# Mutating a nanobody against the T3SS negative regulator GrlR

The nanobody covered a surface of strands and adjoining loops on GrlR, a negative regulator of type III secretion from Starkeya sp. ORNL1. The patch mixed hydrophobic side chains, accessible backbone and a few charges.

Target sequence: MVLALGELVTNTMQNGLYVVRFETALGQGSGVVVVRDGSIGGGDTGTFYRGSYTIENRQATATITVGRYLPGWSVLGVEAATITLKGPVTWNSAALEGQGPGGIPFKCFLTLIP

Starting nanobody: QVQLVESGGGLVQAGDSLRLSCAASGLTSNIKAIGWFRQAPGREREFVASIYYRSGTTYGTDSVKGRFAISRDNAKNTMYLQMNSLKPEDTAVYYCAAFSGGGMIPEPDYWGQGTQVTVSS

Numbering runs sequentially along each chain, without an antibody scheme. All structures and binding changes here were computed, not measured.

Initially, binder Ala33, Phe37, Phe47, Tyr52, Phe99 and Pro106 surrounded target Leu26. In the binder's third complementarity-determining region (CDR3), Met104 lay against target Phe22, Tyr49, Val66 and Phe106, while Glu107 paired with target Arg68. Each mutant was built from, and compared with, the best design so far, called the working design.

## 1. S50F, Y59L, G103T

Predicted affinity fell after S50F, Y59L and G103T. In CDR2, Ser50 had hydrogen-bonded to the backbone of target Ala25, and Tyr59 to target Glu23. Losing both hydroxyls may have hurt, but the mutant gave no reliable pose to inspect.

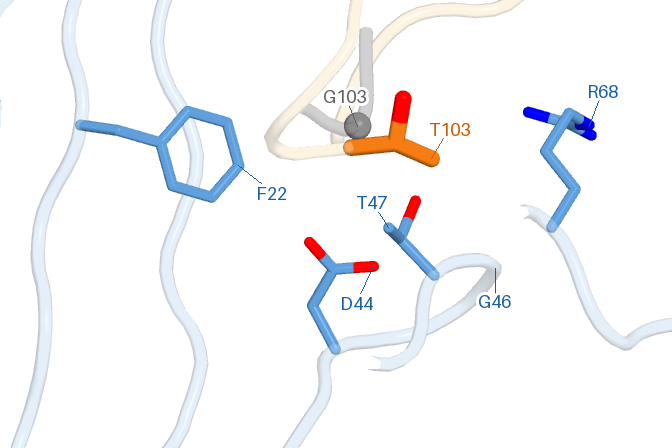
G103T near target Phe22, Asp44 and Thr47, with the old side chain gray, the new one orange and target residues blue. Throughout, dashed lines are the polar contacts of just the one model drawn; the discussion ignores those that don't recur across predictions.

## 2. A33V, S50V

The model reported impaired binding for A33V with S50V. Ala33 in CDR1 had touched target Leu26, next to the backbone bound by binder Ser50. No convincing complex emerged; branched valines may crowd this loop, and their side chains cannot hydrogen-bond.

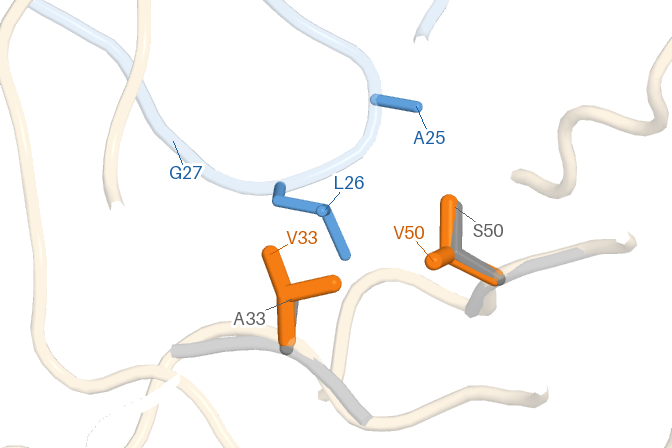
A33V and S50V overlaid on the earlier pose, near target Ala25 and Leu26.

## 3. Y52K, Y59K, G102N, E107P

Y52K, Y59K, G102N and E107P were expected to weaken binding. They removed both CDR2 tyrosines that rested on target Ala25, along with the charge facing target Arg68. Without a dependable pose, these losses could not be weighed.

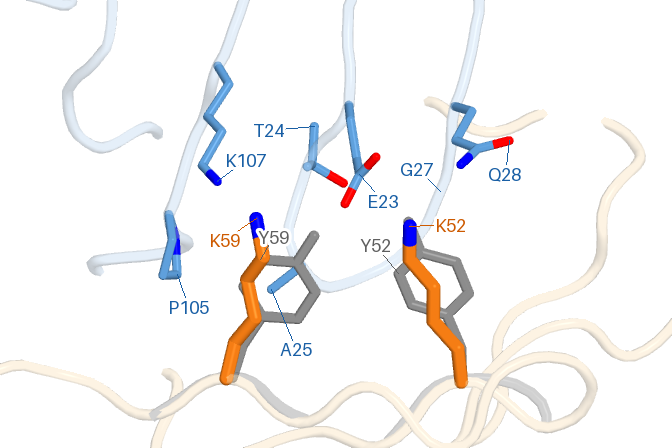
Y52K and Y59K overlaid on the earlier pose, near target Glu23 and Ala25.

## 4. Y59V, G102Q

Computed affinity was about the same after Y59V and G102Q. Val59 still touched target Ala25 but lost the bond to Glu23, while binder Gln102 reached target Thr45. The pose shifted and CDR3 traded contacts, so gains may have offset losses. The starting nanobody remained the working design.

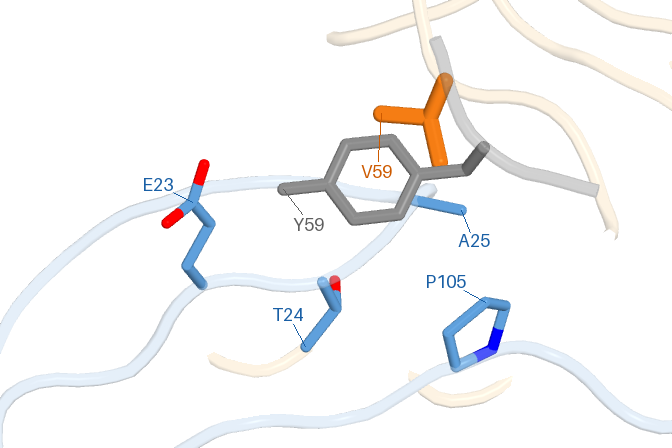
Y59V beside target Glu23, Thr24 and Ala25.

## 5. A33F, S50L, E107D, P108M

Modelled binding was impaired by A33F, S50L, E107D and P108M. The mutant could not be placed confidently. Added bulk beside target Ala25 and Leu26 was one plausible cause, though the residues facing target Arg68 and Val75 changed too.

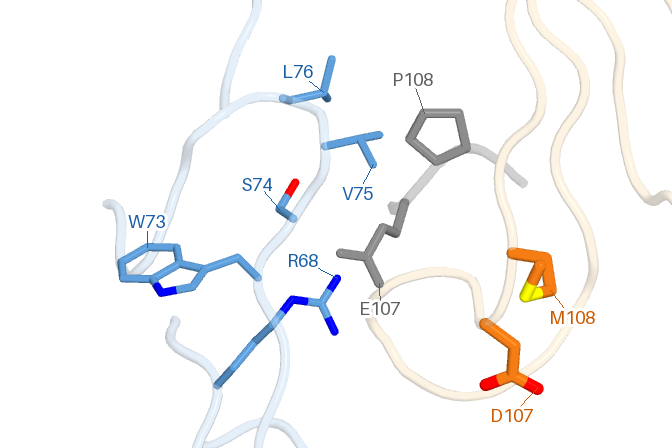
E107D and P108M overlaid on the earlier pose, near target Arg68 and Val75.

## 6. G35F, G103M

The prediction was that G35F and G103M weakened binding. Gly35 had only grazed target Leu26, and Gly103 target Phe22, Asp44 and Thr47. The new pose was uncertain, but such light contact need not mean room for a large side chain.

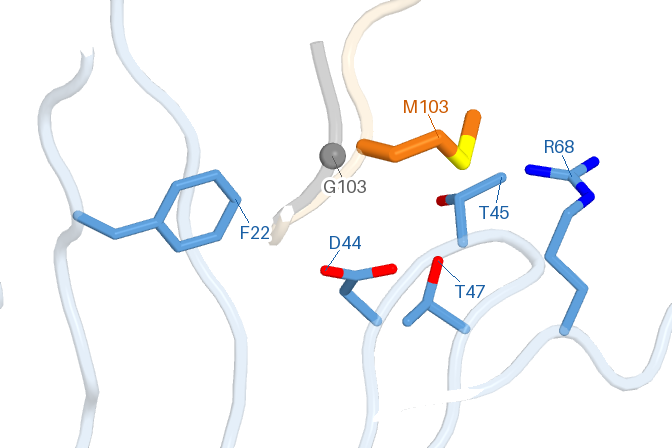
G103M near target Phe22, Asp44 and Thr47.

## 7. S50Q, I105G, P106T, P108L

Predicted affinity dropped after S50Q, I105G, P106T and P108L. Ile105 had covered target Val66 and Gly67, and the prolines had met target Leu26 and Val75. No reliable pose resulted, perhaps because CDR3 lost packing and stiffness as Ser50 was replaced.

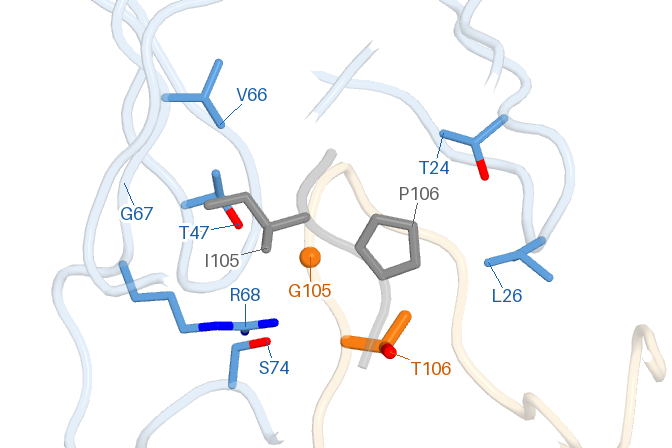
I105G and P106T overlaid on the earlier pose, near target Leu26 and Val66.

## 8. Y52Q, G102S, D109G

The model reported improved binding for Y52Q, G102S and D109G, and all three entered the working design. Gln52 kept a hydrogen bond to the backbone of target Thr24, giving up the one to Gly27 and the ring's packing. Binder Ser102 made only glancing contact, and position 109 had no steady partner before or after. Elsewhere, binder Tyr59 gained target Pro105, and binder Pro108 target Ser74. These contacts did not clearly explain the gain.

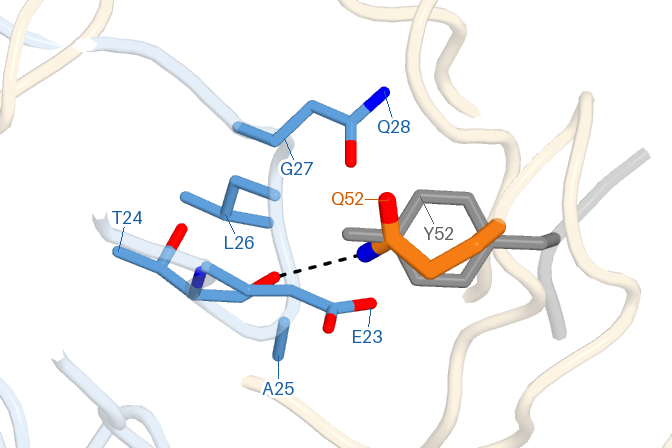
Y52Q beside target Thr24, Ala25, Leu26 and Gly27.

## 9. F99V, M104A, E107D, P108E

F99V, M104A, E107D and P108E were expected to strengthen binding greatly, and were carried forward. Val99 kept target Leu26 and exchanged Val75 for Trp73, which binder Glu108 also brushed. Ala104 retained target Phe22, Thr47 and Phe106 but lost Tyr49 and Val66. Binder Asp107 preserved the salt bridge to target Arg68. Smaller side chains at 99, 104 and 107 may have let CDR3 settle better, although no mutation was isolated.

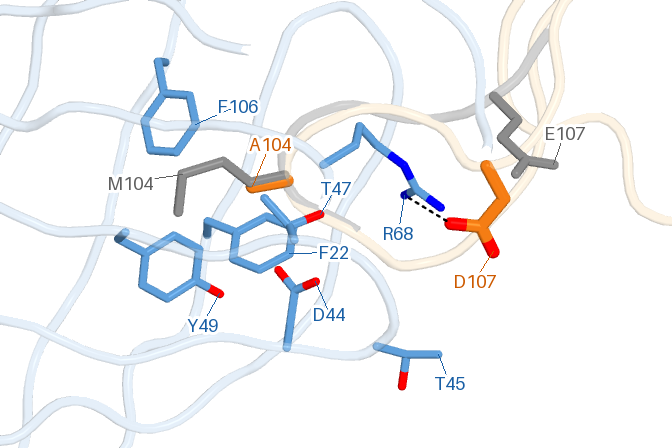
M104A and E107D near target Phe22, Asp44 and Arg68.

## 10. K32H, S50Y, G103P, Y110F

Computed affinity fell sharply after K32H, S50Y, G103P and Y110F. Of the replaced residues, only Ser50 had made a firm contact, with target Ala25. Tyrosine may not fit there, and proline may distort CDR3, but no trustworthy pose was available.

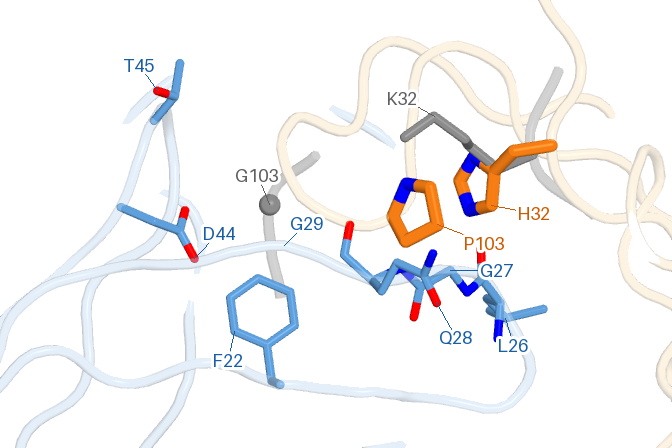
G103P and K32H overlaid on the earlier pose, near target Phe22 and Gly27.

## 11. K32Y, V99L, D107L, G109M

Modelled binding was severely impaired by K32Y, V99L, D107L and G109M. Leu107 could not supply the charge that paired with target Arg68, and Leu99 added bulk where valine had met target Leu26 and Trp73. The new contacts remained unresolved.

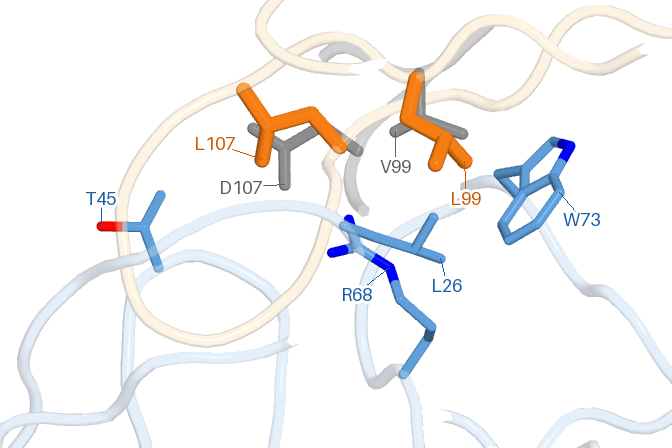
D107L and V99L overlaid on the earlier pose, near target Arg68 and Trp73.

## 12. A33L, Y59Q, G103S, P106V

The prediction was that A33L, Y59Q, G103S and P106V weakened binding greatly. Pro106 had lain against target Leu26 and Trp73, sharing a backbone hydrogen bond with the latter. No firm pose emerged; losing that ring or crowding Leu26 from binder position 33 could have contributed.

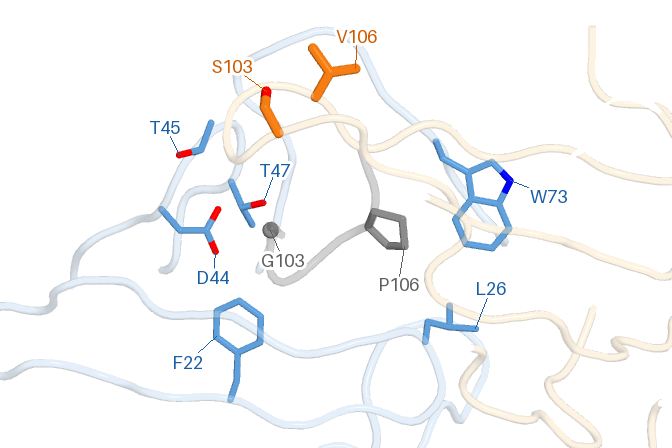
P106V and G103S overlaid on the earlier pose, near target Asp44 and Trp73.

## 13. Y59H, D107L

Predicted affinity was much lower after Y59H and D107L. His59 kept target Ala25 but lost Thr24. Binder Leu107 lay against target Arg68 without a salt bridge, and binder Ile105 lost its packing there. New hydrogen bonds to the backbone of target Val75 did not compensate. Since position 59 had earlier tolerated valine, the missing charge seemed the likelier cause.

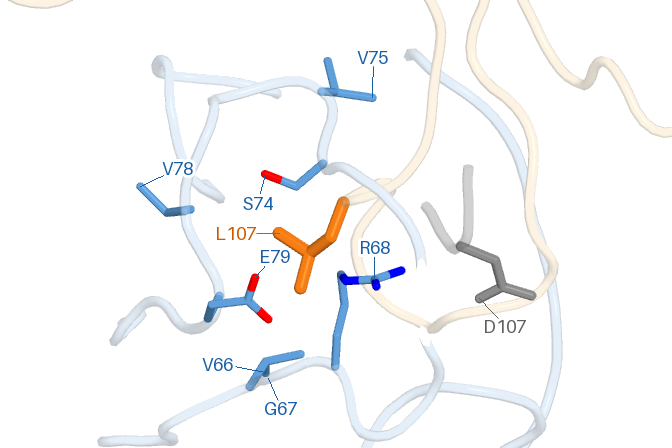
D107L near target Arg68 and Val75, with the old binder overlaid on the new pose.

## 14. A33L, S102R, D107N, G109L

The model reported heavily impaired binding for A33L, S102R, D107N and G109L. Asparagine neutralized the partner of target Arg68, while the other mutations enlarged small residues. With the pose uncertain, charge and crowding could not be separated.

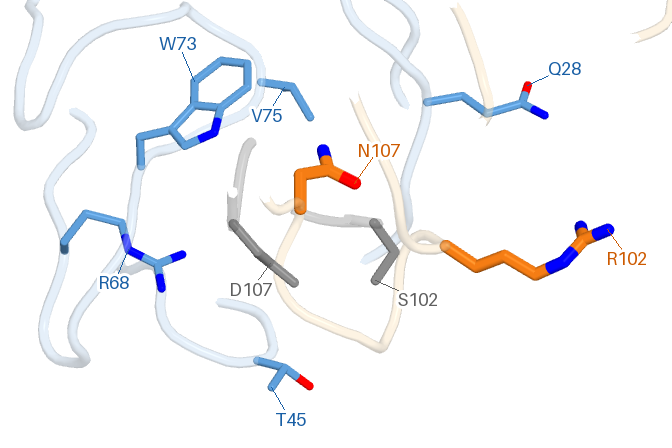
D107N and S102R near target Gln28, Thr45 and Arg68.

## 15. G101V, I105L

G101V and I105L were expected to strengthen binding, and both joined the working design. Val101 met target Gly27, where glycine had lacked a steady contact. Leu105 kept isoleucine's partners and added target Pro101. Backbone hydrogen bonds appeared from binder Ser102 to target Ser30 and from binder Pro106 to target Arg68, although Pro106 left target Leu26. Binder Ala104 exchanged target Phe106 for Tyr49. Together, the pair seemed to seat CDR3 more fully.

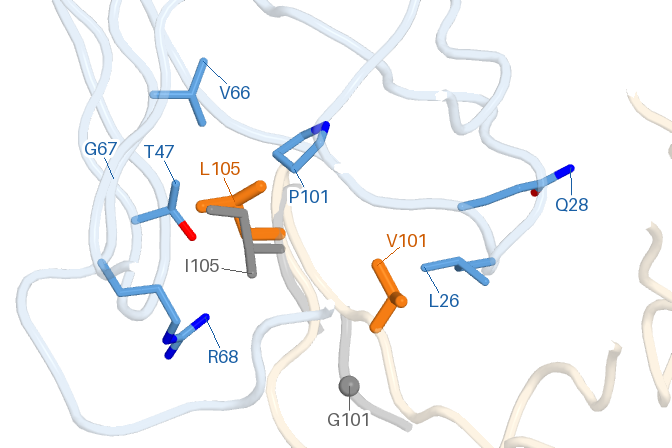
I105L and G101V near target Gln28, Val66 and Pro101.

## 16. S50V, G103R, P106T, Y110L

Computed affinity dropped steeply after S50V, G103R, P106T and Y110L. Ser50 had bonded to target Ala25, and Pro106 to target Arg68 and Trp73. Both anchors may have been disturbed, though no credible complex showed how.

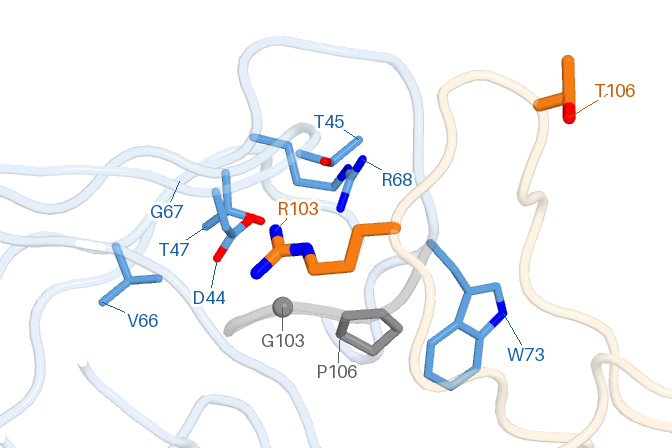
G103R and P106T overlaid on the earlier pose, near target Asp44 and Trp73.

## 17. V99T, G103W, L105F

Modelled binding was greatly impaired by V99T, G103W and L105F. Thr99 brought a hydroxyl to a hydrophobic contact with target Leu26 and Trp73, and the two aromatic rings may have overfilled the CDR3 interface. The mutant had no reliable placement.

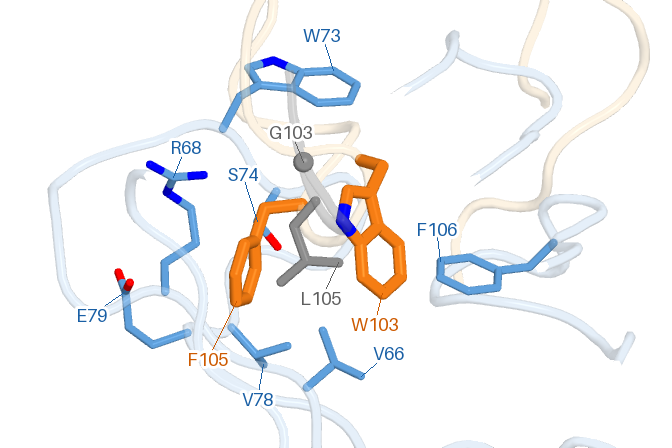
L105F and G103W overlaid on the earlier pose, near target Val66 and Arg68.

## 18. S50R, D107V, G109L, Y110R

The prediction was that S50R, D107V, G109L and Y110R weakened binding severely. The pose was unresolved, but the hydroxyl for target Ala25 and the charge for target Arg68 were gone. Binder Gly109's backbone bond to target Trp73 may also have suffered.

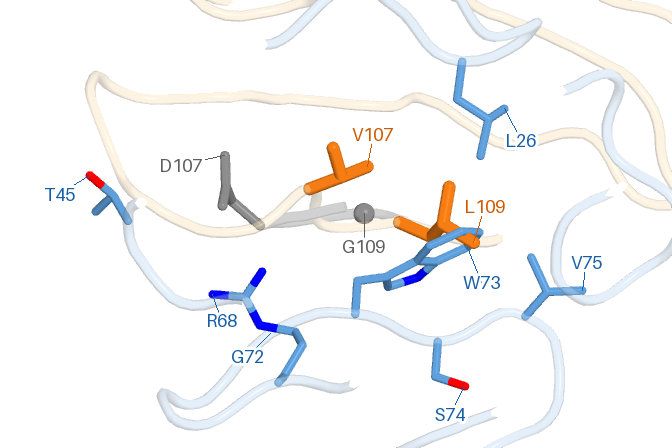
D107V and G109L overlaid on the earlier pose, near target Arg68 and Trp73.

## The final design and what the predictions favor

Mutant 15 was the best overall, carrying Y52Q, F99V, G101V, G102S, M104A, I105L, E107D, P108E and D109G. Its interface was modelled confidently, and its predicted binding was far better than the starting nanobody's.

Final sequence: QVQLVESGGGLVQAGDSLRLSCAASGLTSNIKAIGWFRQAPGREREFVASIQYRSGTTYGTDSVKGRFAISRDNAKNTMYLQMNSLKPEDTAVYYCAAVSVSGALPDEGYWGQGTQVTVSS

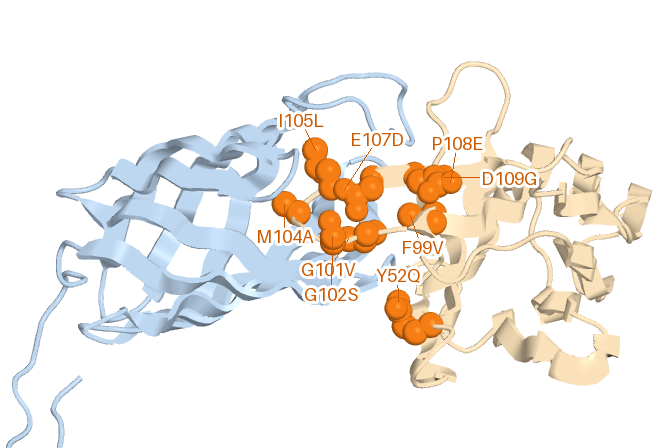
The final complex, with the target pale blue, the binder pale orange and side chains differing from the start as orange spheres.

The predictions favor a hydrophobic collar around target Leu26, formed by binder Ala33, Phe37 and Val99, with binder Phe47 on target Ile104 and Pro105. Polar Ser50 and Gln52 in CDR2 suit the backbone of target Ala25.

In CDR3, they favor small Ala104 against target Phe22 and Tyr49, aliphatic Val101 and Leu105 against target Gly27 and Val66 respectively, and an acidic residue at 107 for target Arg68. Binder Val99, Pro106 and Trp111 give target Trp73 nonpolar partners.

They disfavor removing the charge at binder position 107, enlarging Ala33, Ser50 or Gly103, and replacing Pro106. Every mutant that did so fared worse, although each carried other mutations, so these individual preferences remain inferences.